# Designing an antibody Fv against yeast YLR179C

The starting design is an antibody Fv with no dependable predicted position on its target, the uncharacterized *Saccharomyces cerevisiae* protein YLR179C.

Target sequence: MSSAIVAKLNKEDIIKDTVKDLAFEILGELSVSYVDSDDIKLGNPMPMEATQAAPTIKFTPFDKSQLSAEDKLALLMTDPDAPSRTEHKWSEVCHYIITDIPVEYGPGGDIAISGKGVVRNNYIGPGPPKNSGYHRYVFFLCKQPKGADSSTFTKVENIISWGYGTPGAGAYDYIKENNLQLVGANYYMVENTTVDFNYDM

Starting design: VH: QVQLVQSGAEVKKPGSSVKVSCKASGYTFTSYDMHWVRQAPGQGLEWIGAINPNSGNTAYNQKFKGRATITADKSTSTAYMELSSLRSEDTAVYYCAKDLYGWSYGFDYWGQGTLVTVSS VL: QIQLTQSPSSLSASVGDRVTITCSASSSVSYMYWYQQKPGKAPKAWIYYTSNLASGVPSRFSGSGSGTDYTLTISSLQPEDFATYYCQQYHSYPLTFGGGTKVEIK

Predicted starting complex, target first:
Amino acid sequence: MSSAIVAKLNKEDIIKDTVKDLAFEILGELSVSYVDSDDIKLGNPMPMEATQAAPTIKFTPFDKSQLSAEDKLALLMTDPDAPSRTEHKWSEVCHYIITDIPVEYGPGGDIAISGKGVVRNNYIGPGPPKNSGYHRYVFFLCKQPKGADSSTFTKVENIISWGYGTPGAGAYDYIKENNLQLVGANYYMVENTTVDFNYDM
Amino acid sequence: QVQLVQSGAEVKKPGSSVKVSCKASGYTFTSYDMHWVRQAPGQGLEWIGAINPNSGNTAYNQKFKGRATITADKSTSTAYMELSSLRSEDTAVYYCAKDLYGWSYGFDYWGQGTLVTVSS
Amino acid sequence: QIQLTQSPSSLSASVGDRVTITCSASSSVSYMYWYQQKPGKAPKAWIYYTSNLASGVPSRFSGSGSGTDYTLTISSLQPEDFATYYCQQYHSYPLTFGGGTKVEIK
């Protein structure tokens, strides 16, 4: 299960570009779904307009014993492709941060991620530049260090390069700096297909 | 470092035209829309229009009724705004502004402004 | 087109005061953008996407709102904050700005 997810993430350079040398183990399936759209499935394209409201996010562990009731989870969403897949001057762009998500199982054996915890950075829907091609929008679910005071986690006040001031900085730096453990991932792709209008006066 | 450097102040008579330039540096000129905004003395901001420098496609505020023409020269990384049939109420500071990601992030950099004075 | 109404048009305040500026849209918009302008200078990006601070903007600034009603708040006014603040919508063309709010020293 986890090896298939890691293989897909590697194939599309998600590991190389965003996870880098972080040690991690995928412990379950991270589900992301939008109203009136198909659920995301590791790298599917999504219409930009379908992704503007915050999605429903759930996590289904492969083995519940790998998470305890005392664990807290963090959700991160990032775009490593700003302004494009081939130019990274403003990468990564921070799109969502939720911390302190409790490990509480619903009837289906899943953990509700969205609507739980503390929103640190409000959801910002995908908005890639015109003519920049597809951008990858990557979701990471992390386990927080046991007993961590999340009020000390890095405050992301500028979404460009997650406020670190170095092109390419983002989720990797946040995970590493705050001692988070990566346990789930998913992603989709969006391009801006808004046609330039020819609007004469 | 992103810079938008505009042409100098101009004094014009009613009925004439003005062409303001905006030379961009520090980023890929063709990757971002360029906007033109004006500000009459002591007044607020008014959007004139925009150009996609890659395609040459433009959008205009209807208020200018075909008087505004926005162009771009890829080879010099320079945008232009020409306003014709000038009136005294066109006296304003004219700004170019770089679009970051359109509706996602707004305008991240502005030129220094060009004062255009229209007087008889 | 979408009209933006800022309130108040001007205010006088002392260093250390909490200041709130409102921006009301004539129809619903997804996000609001804010610019700071000092006399004789070009506007600067200040708040984008409703609540996100532009690079270099002090954390005493915040933005909030949804639909038609948006605010910019300064928690403790500083001498360098005396300026005019403009809201802007990028929901639909033509792009429009609020009339501005001038923040002055009392």
């Amino acid at each position: 299960m986890s090896s298939a997810i890691v293989a897909k993430l590697n194939k599309e350079d998600i590991i190389k570009d965003t996870v880098k040398d972080l040690a991690f183990e995928i412990l379950g399936e991270l589900s992301v779904s939008y109203v009136d759209s198909d659920d995301i499935k590791l790298g599917n394209p999504m219409p930009m307009e379908a992704t503007q409201a915050a999605p429903t996010i759930k996590f289904t562990p492969f083995d519940k014993s790998q998470l305890s009731a005392e664990d807290k989870l963090a959700l991160l969403m990032t775009d490593p492709d700003a302004p494009s897949r081939t130019e990274h001057k403003w990468s990564e762009v921070c799109h969502y941060i939720i911390t302190d998500i409790p490990v509480e199982y619903g009837p289906g054996g899943d953990i509700a991620i969205s609507g739980k915890g503390v929103v640190r950075n409000n959801y910002i829907g995908p908005g890639p530049p015109k003519n920049s091609g597809y951008h990858r929008y990557v979701f990471f679910l992390c386990k927080q260090p046991k007993g961590a005071d999340s009020s000390t986690f890095t405050k992301v006040e500028n979404i460009i390069s997650w406020g670190y001031g170095t092109p390419g900085a983002g989720a990797y730096d946040y995970i590493k700096e705050n001692n988070l453990q990566l346990v789930g991932a998913n992603y989709y792709m969006v391009e801006n297909t808004t046609v330039d209008f020819n609007y004469d006066m | 470092q992103v810079q938008l450097v505009q042409s100098g102040a101009e004094v014009k008579k009613p009925g004439s035209s003005v062409k303001v330039s905006c030379k961009a540096s520090g980023y890929t000129f063709t990757s971002y829309d360029m906007h033109w905004v004006r500000q009459a003395p002591g007044q607020g901001l008014e959007w004139i229009g925009a150009i996609n420098p890659n395609s040459g496609n433009t959008a205009y505020n209807q208020k200018f009724k075909g008087r505004a023409t926005i162009t771009a020269d890829k080879s010099t990384s320079t945008a232009y705004m020409e306003l014709s049939s000038l009136r005294s109420e066109d006296t304003a500071v004219y700004y170019c502004a770089k679009d970051l990601y359109g509706w996602s992030y707004g305008f991240d950099y502005w030129g220094q402004g060009t004062l255009v004075t229209v007087s008889s | 087109q979408i009209q933006l109404t800022q309130s108040p048009s001007s205010l006088s305040a002392s260093v250390g005061d909490r200041v709130t500026i409102t921006c009301s849209a004539s129809s619903s918009v997804s996000y609001m953008y804010w610019y700071q302008q000092k006399p004789g200078k070009a506007p600067k990006a200040w708040i984008y996407y409703t609540s996100n601070l532009a690079s270099g903007v002090p954390s005493r600034f915040s933005g909030s709102g949804s639909g038609t009603d948006y605010t910019l708040t300064i928690s403790s006014l500083q001498p360098e904050d005396f300026a005019t603040y403009y809201c802007q919508q990028y929901h639909s063309y033509p792009l429009t700005f609020g009339g501005g709010t001038k923040v002055e020293i009392k």

All structures and binding outcomes here are computed, not measured. Binder residues carry H: (heavy) or L: (light) and are numbered sequentially along each chain; target residues have no prefix.

## H:L100R + H:Y101W + H:W103Y

Problem. Claim: this design and the start bind about equally. True or false?

Solution. True; predicted binding is equally poor. Adding a positive charge and exchanging two aromatics in CDR-H3 leaves the placement uncertain. The start remains the running best.

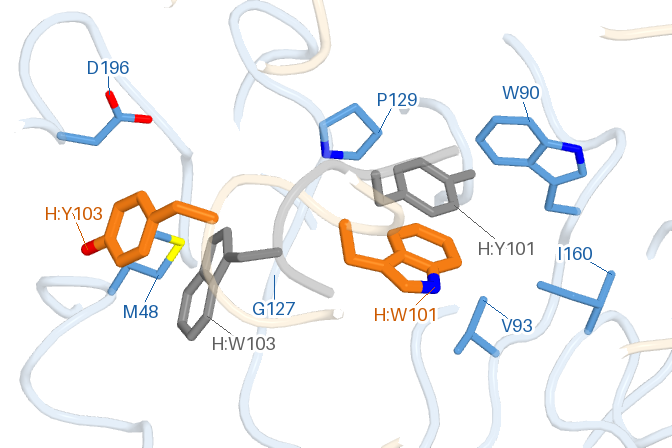
H:Y101W + H:W103Y, with old side chains gray, new ones orange and target residues, including W90, V93 and I160, blue. Dashes in these pictures mark polar contacts in a single prediction; some don't hold up in repeat predictions, and the text doesn't count them.

## H:Y101W + H:W103Y + H:S104G

Problem. Are these changes worth making?

Solution. Not for binding; no difference is expected. Glycine allows CDR-H3 more flexibility, but the Fv still finds no clear position, and the start is kept.

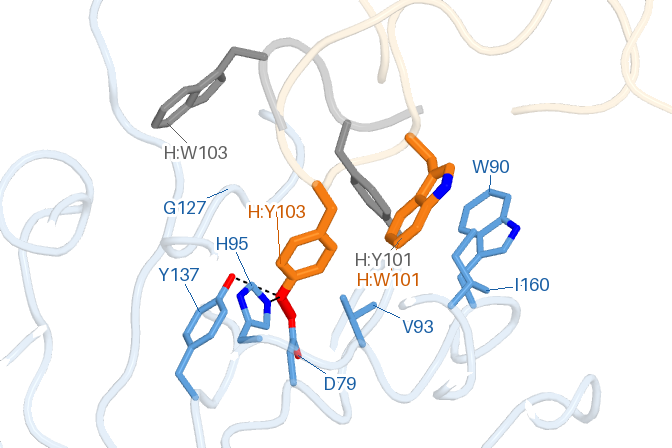
H:Y101W + H:W103Y with target D79, W90 and V93.

## H:N57R + H:T58S

Problem. Is this pair tolerated without loss of affinity?

Solution. Yes, though predicted affinity stays just as poor. A long cation and a smaller hydroxyl side chain in CDR-H2 leave the pose unresolved. Neither is retained.

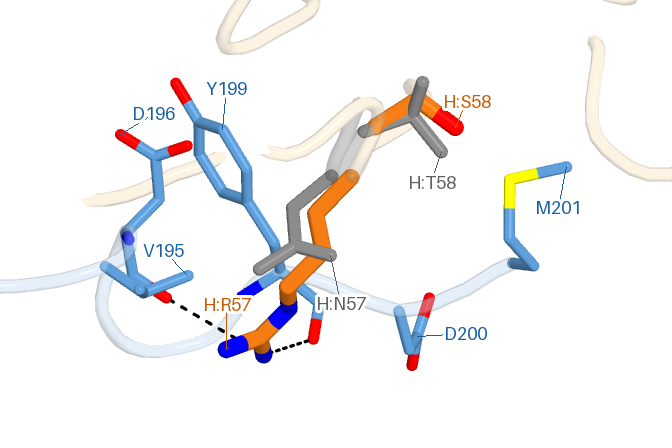
H:N57R + H:T58S with target D196 and D200, the old binder overlaid on the new pose.

## H:L100Y + H:Y101W + H:W103Y

Problem. True or false: this design binds about as well as the running best?

Solution. True; modelled binding is no better. Another aromatic ring in CDR-H3 does not settle the placement, so the start stands.

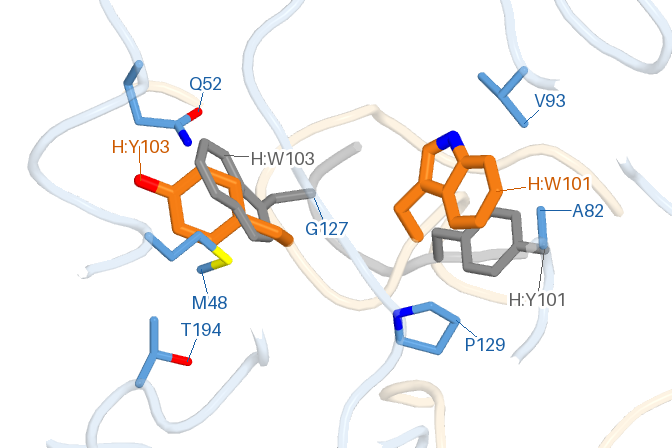
H:Y101W + H:W103Y with target M48, Q52 and V93.

## H:L100F + H:W103Y

Problem. Is this pair worth a try?

Solution. Probably, yes; a gain in binding is predicted. CDR-H3 trades leucine for a flat hydrophobic ring and tryptophan for a smaller aromatic. The pose is still too uncertain for contacts to explain the gain. This becomes the running best.

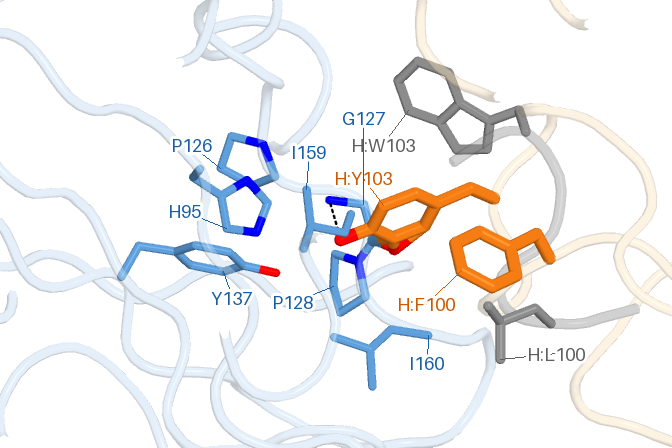
H:L100F + H:W103Y with target G127, I159 and I160.

## H:D33Y + L:L53R

Problem. Can these changes be made without losing affinity?

Solution. No, predicted affinity falls. CDR-H1 exchanges an acid for an aromatic and CDR-L2 gains a positive charge, but without a reliable pose the cause is unclear. The pair is dropped.

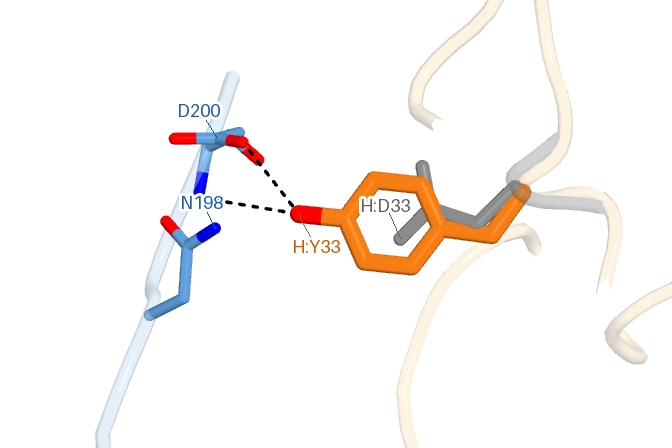
H:D33Y with target N198 and D200, the old binder overlaid on the new pose.

## H:D33Y + L:S92R

Problem. Claim: this design and the running best bind about equally. True or false?

Solution. False; it is predicted to bind far better. The previously unplaced Fv now has a defined pose. H:Y33 lies against K130, D196 and F197 and hydrogen-bonds to D196, while L:R92 in CDR-L3 forms a salt bridge with D200.

This acidic, aromatic stretch of target plausibly prefers tyrosine to a repelling aspartate and welcomes arginine. Yet H:D33Y lost ground alongside L:L53R, so the credit belongs to the pair. Both carry forward.

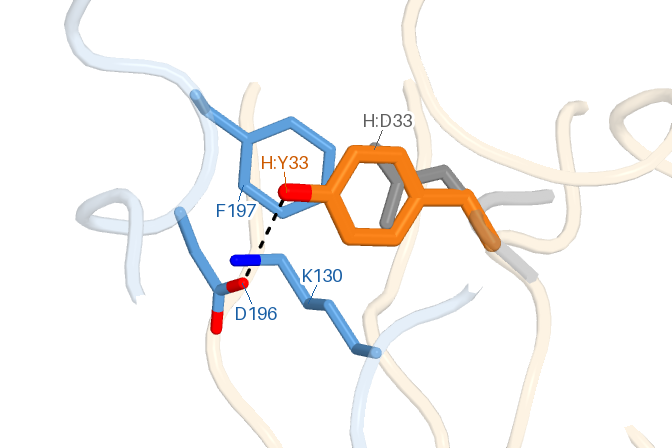
H:D33Y with target K130, D196 and F197.

## H:N54D + H:S104D + L:S51Y

Problem. Would these changes pay off?

Solution. Probably not; binding is predicted to fall. H:D54 turns a glancing contact with N131 into a hydrogen bond, and L:Y51 reaches N121 and N122 where serine had no lasting partner. However, H:D104 gives up serine's hydrogen bond to Y199 and contact with M201, and H:Y33 loses its packing against K130 and D196. The losses may outweigh the gains. The running best stands.

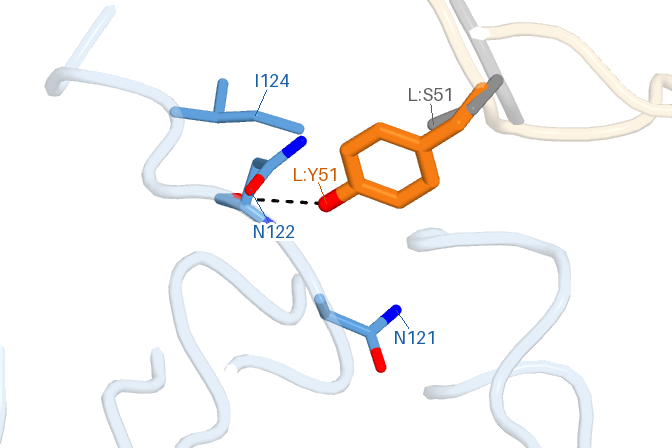
L:S51Y with target N121, N122 and I124.

## H:Y101W + H:S104D + H:Y105H + L:S30R

Problem. Is this set tolerated without loss of affinity?

Solution. Yes, and predicted affinity even improves. H:Y101 hydrogen-bonds to D79 and contacts A82 and V93; its replacement, tryptophan, rests against W90 and V93. The broader ring may suit that hydrophobic patch, though no design isolates it.

The other contacts explain little: H:D104 and H:H105 disengage, H:Y103 leaves G127, Y199 and M201, and L:R30 grazes Q52 where serine grazed M201. All four changes enter the running best.

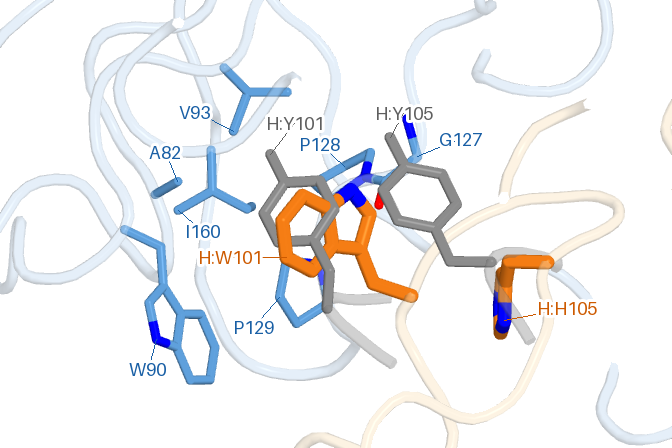
H:Y101W + H:Y105H with target W90, V93 and G127.

## H:H105E + L:T50A + L:L53R

Problem. True or false: this design roughly matches the running best?

Solution. False; modelled binding is far worse. L:R53 keeps leucine's backbone hydrogen bond and packing with E157 and adds a salt bridge to it. H:E105 now brushes G127, and neither L:T50 nor L:A50 holds a contact. These contacts do not explain the drop, although both designs containing L:L53R fare worse. Nothing is kept.

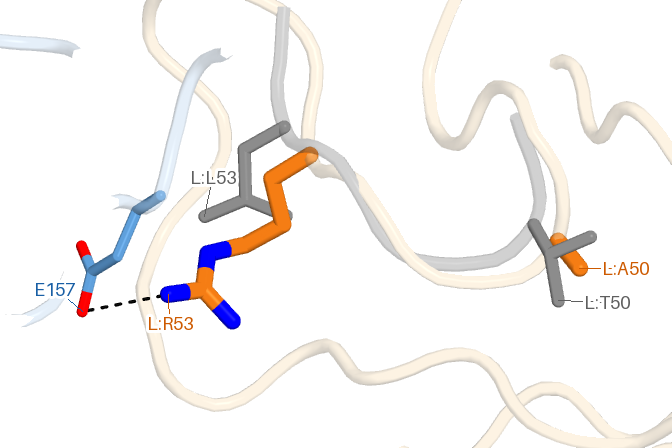
L:T50A + L:L53R with target E157.

## H:F100L + L:T50A

Problem. Is this pair worth adopting?

Solution. Not for binding; little difference is expected. Leucine loses phenylalanine's contact with I160, L:A50 stays disengaged, and framework residue L:Y48 loses a hydrogen bond to N158 and packing with I159. Those interactions appear dispensable here. The running best is unchanged.

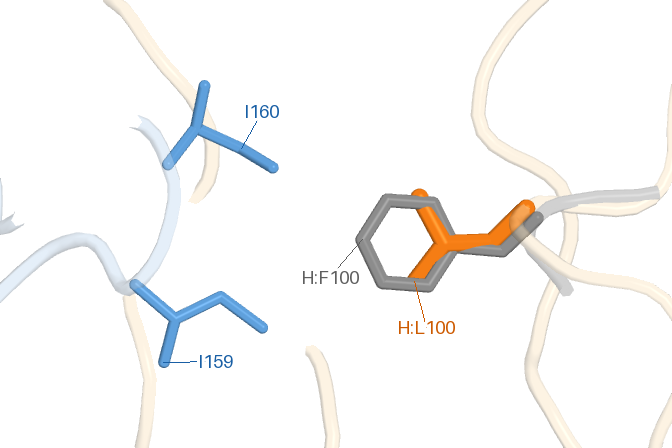
H:F100L with target I159 and I160.

## H:A50V + H:F100T + H:G102L

Problem. Does affinity survive these changes?

Solution. No, a large loss is predicted. H:V50 meets F197 as alanine does, H:T100 loses I160, and H:L102 leans on I159 where glycine skims G127 and P128. Although neighbouring CDR-H3 residues gain contacts, H:Y32 loses W90 and H:Y33 loses its hydrogen bond to the F197 backbone. Added bulk or lost glycine flexibility may disturb the fit. The set is discarded.

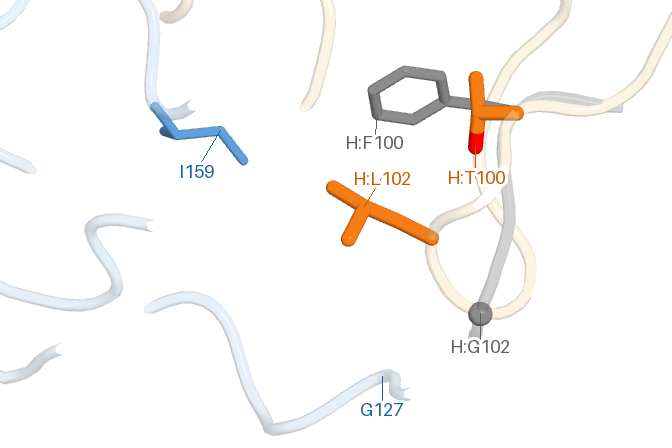
H:F100T + H:G102L with target G127 and I159, the old binder overlaid on the new pose.

## H:T58L

Problem. Claim: this change leaves binding about the same. True or false?

Solution. False; binding is computed to weaken. Both side chains only graze F197. Elsewhere, H:Y33, H:N57 and H:W101 gain contacts while H:F100 loses I160, a loss tolerated earlier. The contacts give no clear cause; threonine's polar, branched side chain may support the shape of CDR-H2. Threonine stays.

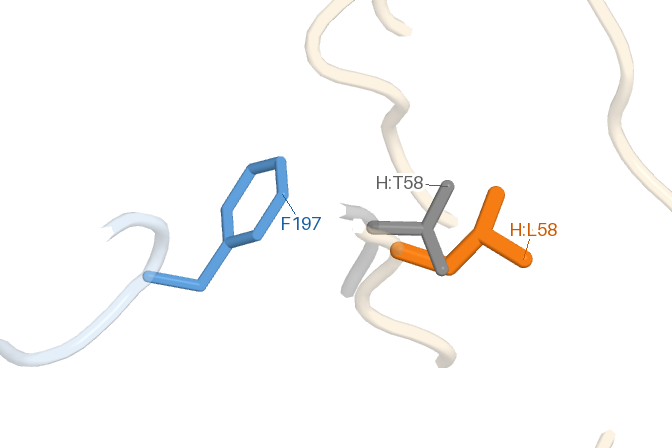
H:T58L with target F197.

## L:Y49W + L:T50A

Problem. Are these changes worthwhile?

Solution. Probably not; predicted binding falls sharply. L:W49 contacts I124 and I159 just as tyrosine does, and L:A50, like threonine, has no stable partner. Because L:T50A also appears in a neutral design, suspicion falls on the larger ring fitting poorly against the isoleucines, though it is never tested alone. Neither change is kept.

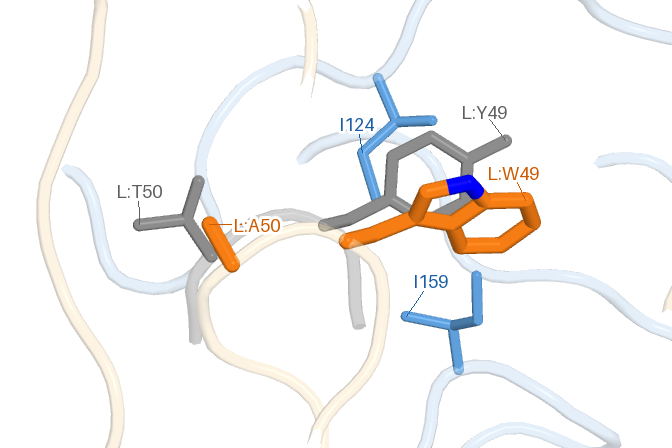
L:Y49W + L:T50A with target I124 and I159.

## The resulting design

The overall best carries H:D33Y + H:L100F + H:Y101W + H:W103Y + H:S104D + H:Y105H + L:S30R + L:S92R. It is predicted to bind far better than the start, with moderate confidence in its interface.

Final design: VH: QVQLVQSGAEVKKPGSSVKVSCKASGYTFTSYYMHWVRQAPGQGLEWIGAINPNSGNTAYNQKFKGRATITADKSTSTAYMELSSLRSEDTAVYYCAKDFWGYDHGFDYWGQGTLVTVSS VL: QIQLTQSPSSLSASVGDRVTITCSASSSVRYMYWYQQKPGKAPKAWIYYTSNLASGVPSRFSGSGSGTDYTLTISSLQPEDFATYYCQQYHRYPLTFGGGTKVEIK

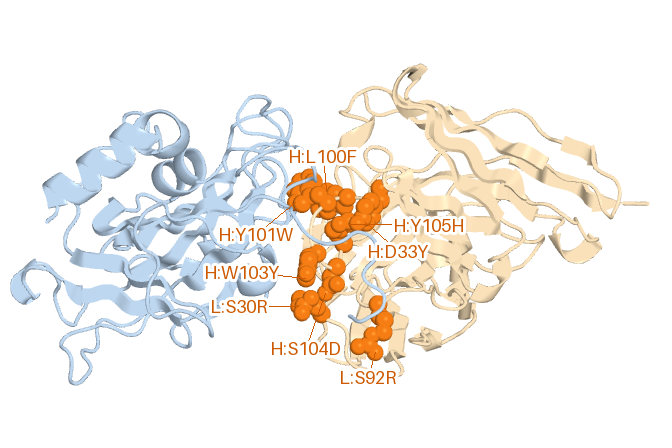
The final complex, target pale blue and binder pale orange, with changed side chains as orange spheres.

## What this target wants

The predictions favor aromatic side chains spread over a site made mostly of loops. H:Y33 offers a ring and a hydroxyl to the D196–F197 stretch. Polar H:N52, H:S55 and H:N57 hydrogen-bond to D196, while small H:A50 and H:A59 and aromatic L:Y93 meet F197. The L:R92 salt bridge is not among the final contacts, so its lasting role is uncertain.

Elsewhere, H:Y32 and H:W101 cover W90, H:Y103 meets M48, Q52 and T194, and L:Y48 and L:Y49 engage I159. H:F100 contacts I160, though leucine appears acceptable in this final setting.

The predictions disfavor H:T58L and the tested combinations containing L:L53R, L:Y49W or H:A50V + H:F100T + H:G102L. Extra bulk or a new salt bridge does not by itself promise better predicted binding.